Engineer: The target is a Holliday junction resolvase, possibly just one domain of it: MKRTKKATKKRSITRASAKDKGRRLQQMICQKASELTGLPWGKDEPIESRPMGQSGVDVRLDTEARKLFPFSVEAKWQESWDVPGWIRQAQTNEMKDTDWLLVVKRSHSSPVCIMDMETFFELLSRSQEVKS

The starting binder is a nanobody, numbered sequentially rather than by an antibody scheme: QVQLVETGGGLVQPGGSLKLSCAASGSLSSFVQVGWYRQAPGKQRELVATMNSLGFLYSEDSVKGRFTISRDNAKNTVYLQMNSLKPEDTAVYYCNAIDKEDKRIRYWGQGTQVTVSS

The two are predicted to dock like this:
Amino acid sequence: MKRTKKATKKRSITRASAKDKGRRLQQMICQKASELTGLPWGKDEPIESRPMGQSGVDVRLDTEARKLFPFSVEAKWQESWDVPGWIRQAQTNEMKDTDWLLVVKRSHSSPVCIMDMETFFELLSRSQEVKS
Amino acid sequence: QVQLVETGGGLVQPGGSLKLSCAASGSLSSFVQVGWYRQAPGKQRELVATMNSLGFLYSEDSVKGRFTISRDNAKNTVYLQMNSLKPEDTAVYYCNAIDKEDKRIRYWGQGTQVTVSS
């Protein structure tokens, strides 16, 4: 572990680290969606992290993936949370026939999900129909 | 090479029931997802129901509550129980599986005809 404090290097690493954290969180979510749906994730795949410089949801889903994982994801890896602002952003980016899903992470903590309460109970009701 | 073979199709009256079977040539544990698709004459193939390796089930809205996907790992067989059949369910039904090691690889059966008619 190397923690060298140099003003220019620290600032450059901090900005690069913030971009890496955001991308890593999106990829973690893509991996989870892929495990759930059985569909591949990656560039030009049914499940894809949003390319840098593009607007919209943080996890792109093709038609089949959206049926199996019907969520418009907003992902935030930050140490200070603006939950009301992030919820508004997630709602603004919500695609037709999906529900918004806000995934937030701090360093050294597991990611957590914030979602609409009615959606959560609807999902829970459907999961109790599975007996295989 | 994985092979999927569907059986159980046939002619049934509206309101009737039918159970489709899909026998895999290998273990179902080699798939991350199994499912059923259908294609009516002149239409595109559409998703009907899936089950992933974690037991998560998906059913299209048009069949929800009427069709149930299930599996028997000992027999390496996937099933589709079809109840309350309607004429619009008439189609060729295909079994599908997604490879666990490479999710870009899908295996398809040859299909089995289901006809719902008076």

Where does it sit?

Analyst: The site takes in the target's helical Ser34 to Thr37, loop residues Gly38 to Trp41 and Glu45, and further helical residues Glu64, Lys67, Leu68 and Val130. Every structure and binding effect here is predicted in silico, not measured.

Engineer: What does the first trial, S53D in CDR2, do?

Analyst: It outperforms the start in silico by a wide margin and becomes the current lead. Neither serine nor aspartate makes steady contact with the target here, so the contacts leave the gain unexplained.

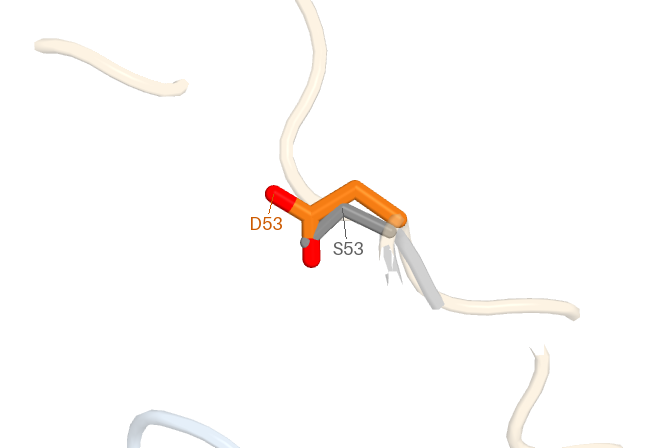
S53D, with no target residue near enough to draw; close-ups show old side chains in gray, new ones in orange and target residues in blue. These views use one predicted model apiece and draw its polar contacts as dashes; some don't hold up in repeat predictions, and the text doesn't count them.

Engineer: And R106E, in CDR3?

Analyst: It comes out far behind in the prediction. The binder's Arg106 forms a salt bridge with the target's Glu64, while the variant has no reliable placement. Glutamate would put like charges together, which probably explains the loss.

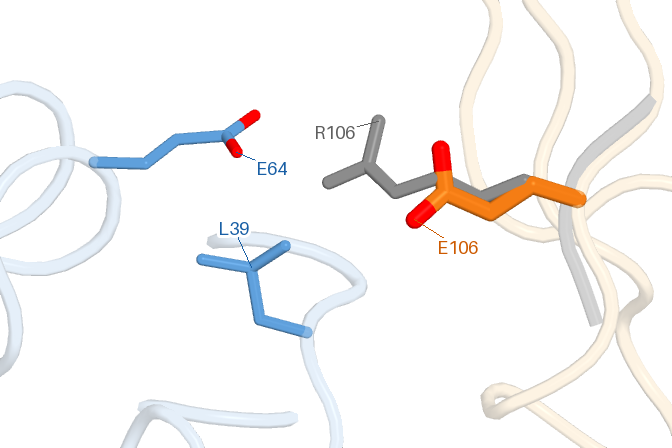
R106E overlaid on the earlier pose, with target Leu39 and Glu64.

Engineer: How about R104Y, in the same loop?

Analyst: That underperforms heavily in silico, and its binding mode is uncertain. The binder's Arg104 lies against the target's Pro40 and Glu45 and pairs with the glutamate's charge. Tyrosine could plausibly cover a proline, but cannot form that salt bridge.

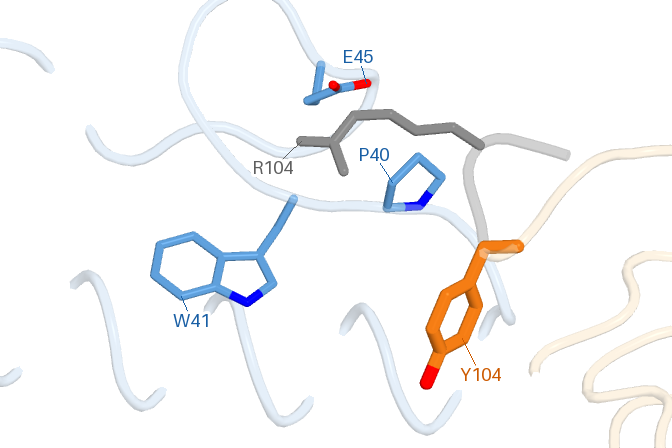
R104Y overlaid on the earlier pose, with target Pro40, Trp41 and Glu45.

Engineer: What about Y58H in CDR2 together with R106K?

Analyst: The pair lands far behind in the prediction, without a dependable pose. The binder's Tyr58 rests on the target's Lys67 and Leu68, and histidine offers less surface for that. Lysine at 106 keeps the charge but lacks arginine's reach and broad hydrogen-bonding tip. Either replacement could be responsible.

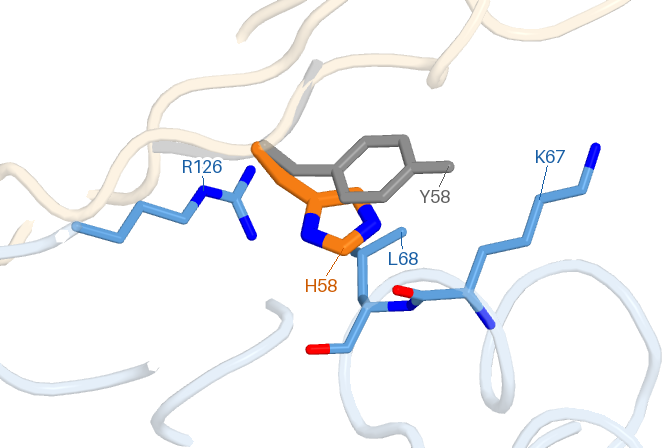
Y58H overlaid on the earlier pose, with target Lys67, Leu68 and Arg126.

Engineer: And F56L alone, in CDR2?

Analyst: It underperforms the current lead in silico. Leucine still touches the target's Leu36, as phenylalanine does. Elsewhere, the binder's Ile98 gains packing on target Gly38, and binder Lys64 no longer sits near the like-charged target Arg126. Both sound helpful, so my inference is that the larger, flat ring covers this hydrophobic spot better.

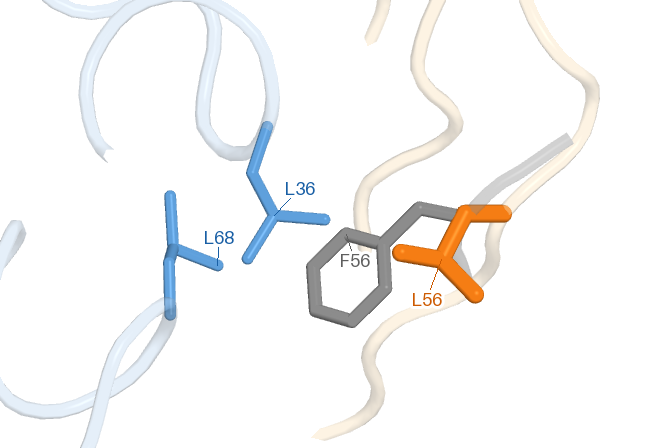
F56L, with target Leu36 and Leu68.

Engineer: Take K103Q with R106N, both in CDR3.

Analyst: In the prediction they fall far behind. The binder's Lys103 hydrogen-bonds to target Ser34 and lies along Gly38, Leu39 and Pro40. Glutamine keeps the Ser34 bonds and Pro40 contact, and trades the other packing for backbone hydrogen bonds. Asparagine at 106, short and neutral, loses the bridge to target Glu64. That is the likelier cost, though the two effects aren't separated.

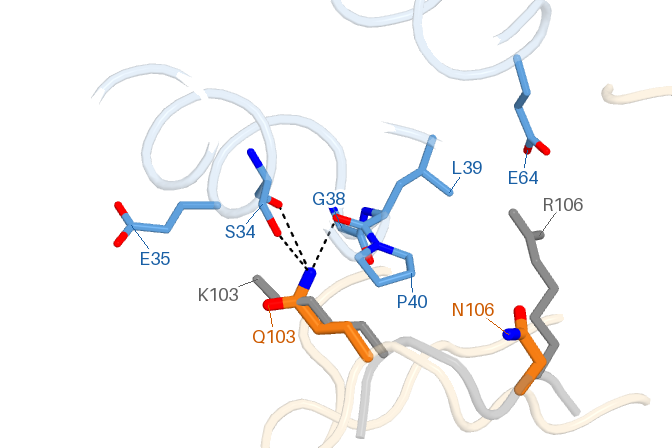
K103Q and R106N, with target Ser34, Glu35, Gly38, Leu39, Pro40 and Glu64.

Engineer: What if R106N comes with F56Y?

Analyst: This also underperforms greatly in silico, and no trustworthy pose emerges. Tyrosine adds a polar hydroxyl to a ring that sits on the target's Leu36, but the charge facing target Glu64 is gone too, so I can't judge the tyrosine separately.

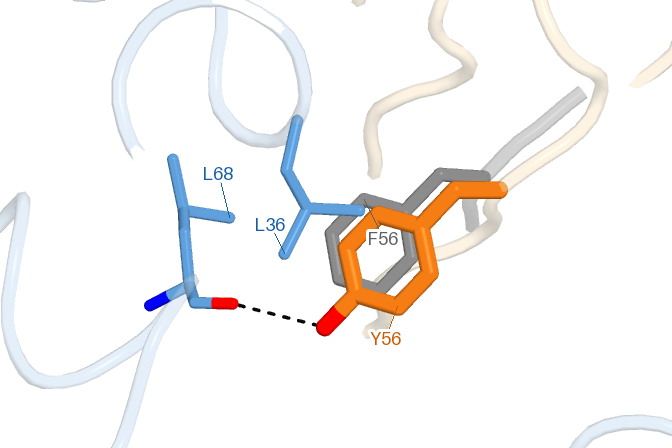
F56Y, with target Leu36 and Leu68.

Engineer: How does Q33K fare, in CDR1?

Analyst: It comes out well behind in the prediction, a large drop. The binder's Gln33 hydrogen-bonds to the backbone of target Thr37, whereas the variant has no settled placement. Lysine's flexible chain and compact tip may be poorly shaped to preserve that bond.

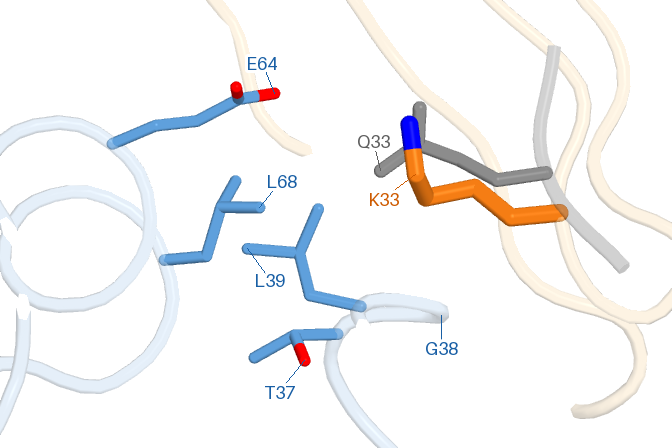
Q33K, with target Thr37, Gly38, Leu39, Glu64 and Leu68.

Engineer: And V32I in CDR1 with K103P?

Analyst: Together they underperform sharply in silico, leaving the pose in doubt. The binder's Val32 touches target Gly38, and isoleucine adds just one carbon. Proline removes the long side chain lying along the target's loop and constrains the CDR3 backbone. I suspect the proline, without proof.

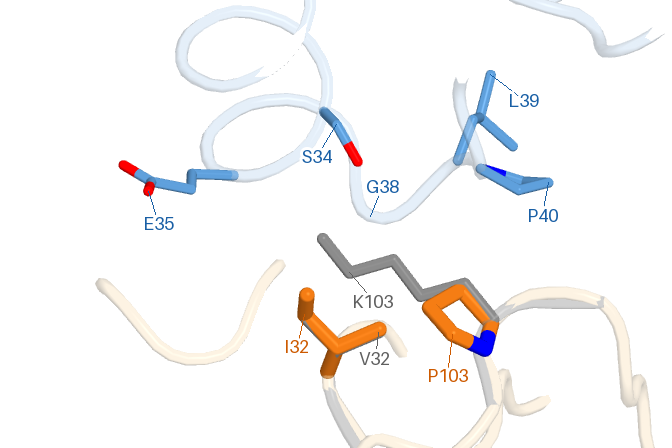
V32I and K103P overlaid on the earlier pose, with target Ser34, Glu35, Gly38, Leu39 and Pro40.

Engineer: What does R104P do?

Analyst: The prediction puts it far behind, with no clear binding mode. Like tyrosine, proline cannot replace arginine's salt bridge to target Glu45, and it may distort the binder's loop as well.

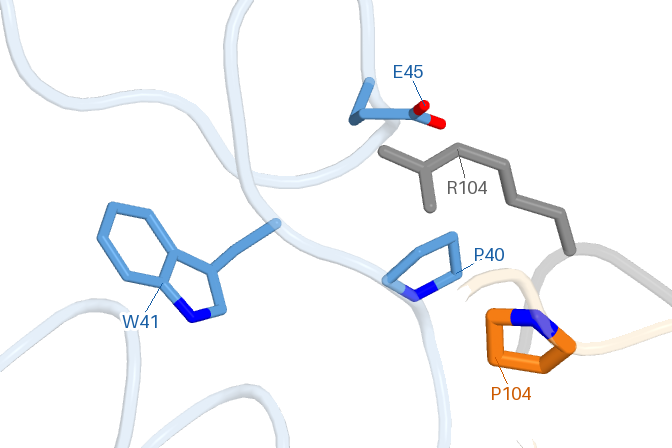
R104P overlaid on the earlier pose, with target Pro40, Trp41 and Glu45.

Engineer: How about L57Y in CDR2 plus I98G in CDR3?

Analyst: That combination underperforms by a large margin in silico. Binder position 57 has no steady contact in either the current lead or the variant, and glycine removes Ile98's faint touch on target Gly38 and Leu39. The binder's Gln33 also loses its hydrogen bond to target Thr37, and its Lys103 now merely rests against target Ser34, without hydrogen bonds. Perhaps Ile98 supports its neighbors, but the tyrosine could also contribute.

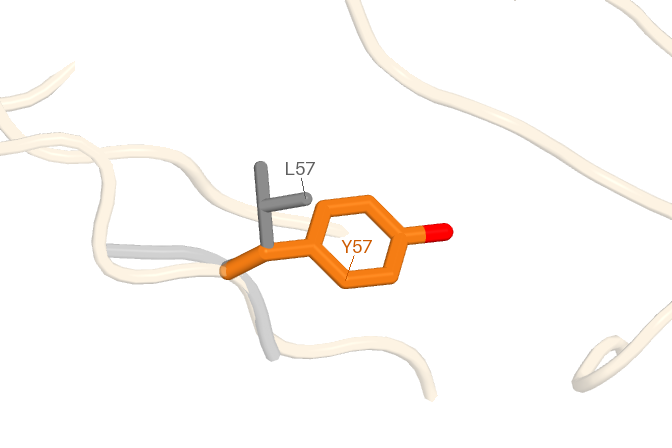
L57Y, with no target residue near enough to draw.

Engineer: And L57I with R104L?

Analyst: Far behind in the prediction, and the variant can't be placed with confidence. The replacement at 57 is conservative and removes no steady contact. Leucine at 104 gives up the charge pairing with target Glu45, so it is the stronger suspect, in line with the tyrosine and proline results.

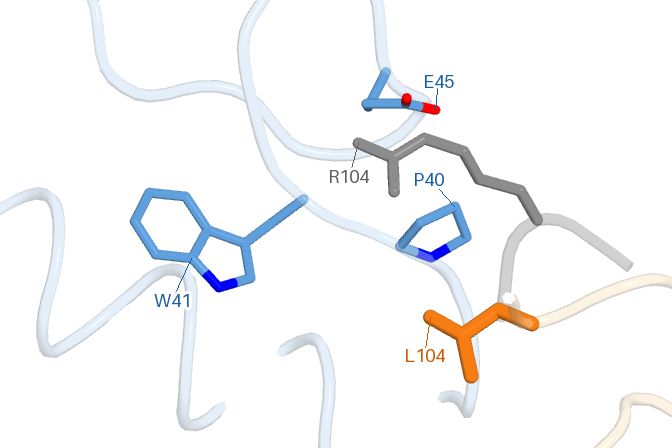
R104L overlaid on the earlier pose, with target Pro40, Trp41 and Glu45.

Engineer: What happens with V32I and Q33R?

Analyst: They come out ahead in the prediction, and both join S53D in the current lead. Isoleucine keeps valine's contact with target Gly38. Arginine preserves the hydrogen bond to the target's Thr37 backbone, touches Gly38 and adds a salt bridge to Glu64. The binder's Leu47 and Ile98 gain packing on target Glu64 and Gly38, respectively. Binder Lys64 is no longer close to target Arg126, though binder Lys103 loses its bond to the target's Ser34 backbone.

Since lysine at 33 fares poorly, charge alone seems insufficient; arginine's broad tip may serve backbone and glutamate at once. Neither replacement is tried alone, however, so the credit belongs to the pair.

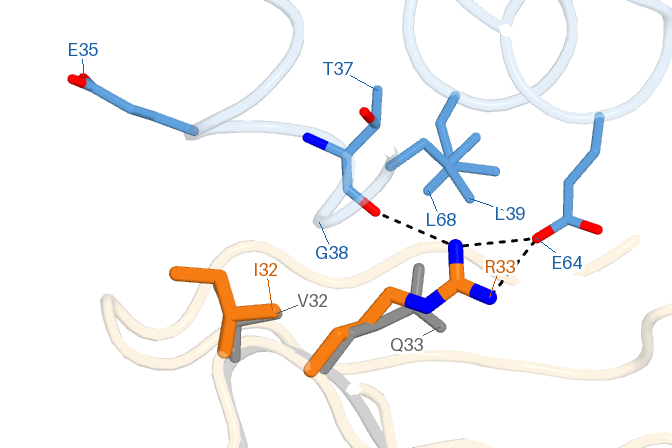
V32I and Q33R, with target Glu35, Thr37, Gly38, Leu39, Glu64 and Leu68.

Engineer: And N52T in CDR2 with K103R?

Analyst: They underperform the new lead in silico. The binder's Asn52 hydrogen-bonds to the backbone of target Glu35 and Leu36; threonine keeps only the Leu36 bond and leans on Thr37. Arginine at 103 gains a bond to target Ser34 and stays on Pro40, but leaves Gly38 and Leu39. The binder's Arg33 also loses its bond to target Thr37. The fit around this helix end seems to loosen, through either replacement or both.

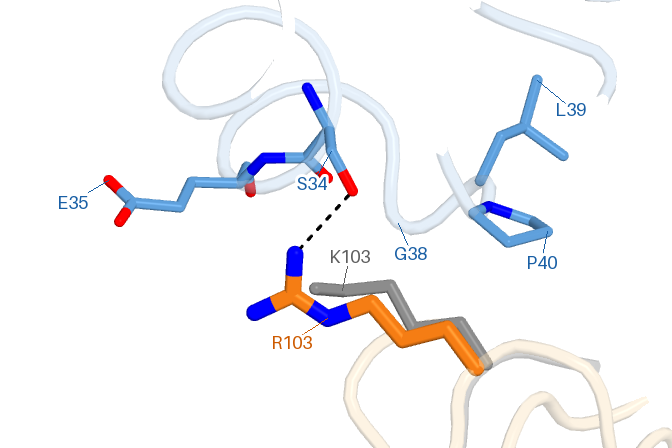
K103R, with target Ser34, Glu35, Gly38, Leu39 and Pro40.

Engineer: What about I32Y?

Analyst: It drops far behind in the prediction, with no credible pose. The binder's Ile32 sits against target Gly38, which has no side chain and so allows a close approach. A tyrosine ring is probably too bulky there.

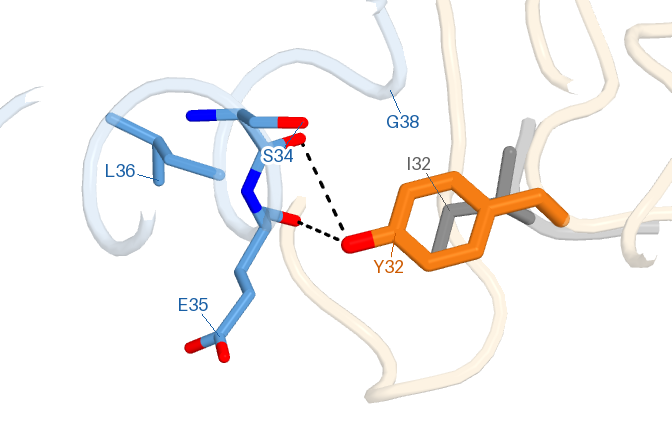
I32Y, with target Ser34, Glu35, Leu36 and Gly38.

Engineer: Which design is best overall?

Analyst: The one carrying V32I, Q33R and S53D. It far outperforms the start in silico, and its predicted interface is confident: QVQLVETGGGLVQPGGSLKLSCAASGSLSSFIRVGWYRQAPGKQRELVATMNDLGFLYSEDSVKGRFTISRDNAKNTVYLQMNSLKPEDTAVYYCNAIDKEDKRIRYWGQGTQVTVSS

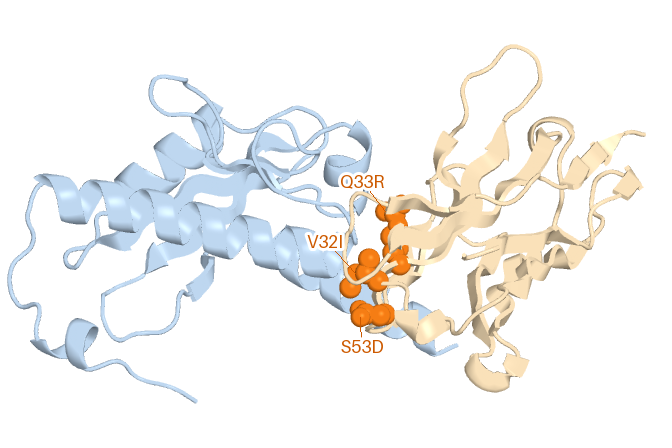
The final complex, with the target pale blue, the binder pale orange and side chains that differ from the start as orange spheres.

Engineer: So what does this target want from a binder?

Analyst: The predictions favor arginines facing its glutamates: binder positions 33 and 106 for target Glu64, and 104 for target Glu45. Around the target's Glu35 to Pro40, they favor a compact aliphatic side chain at binder position 32, with Asn52, Ile98 and Lys103 retained, though those three are changed only in combinations. The binder's Phe56 and Tyr58 cover the target's Leu36, Lys67 and Leu68, while its framework Tyr37 and Glu60, both untested, pair with target Glu64 and Lys67. Aspartate at binder position 53 is favored for reasons the contacts don't reveal.

On the binder, the predictions argue against losing the arginine at 104 or 106, placing lysine at 33, shrinking the ring at 56, crowding position 32, or putting proline in this part of CDR3.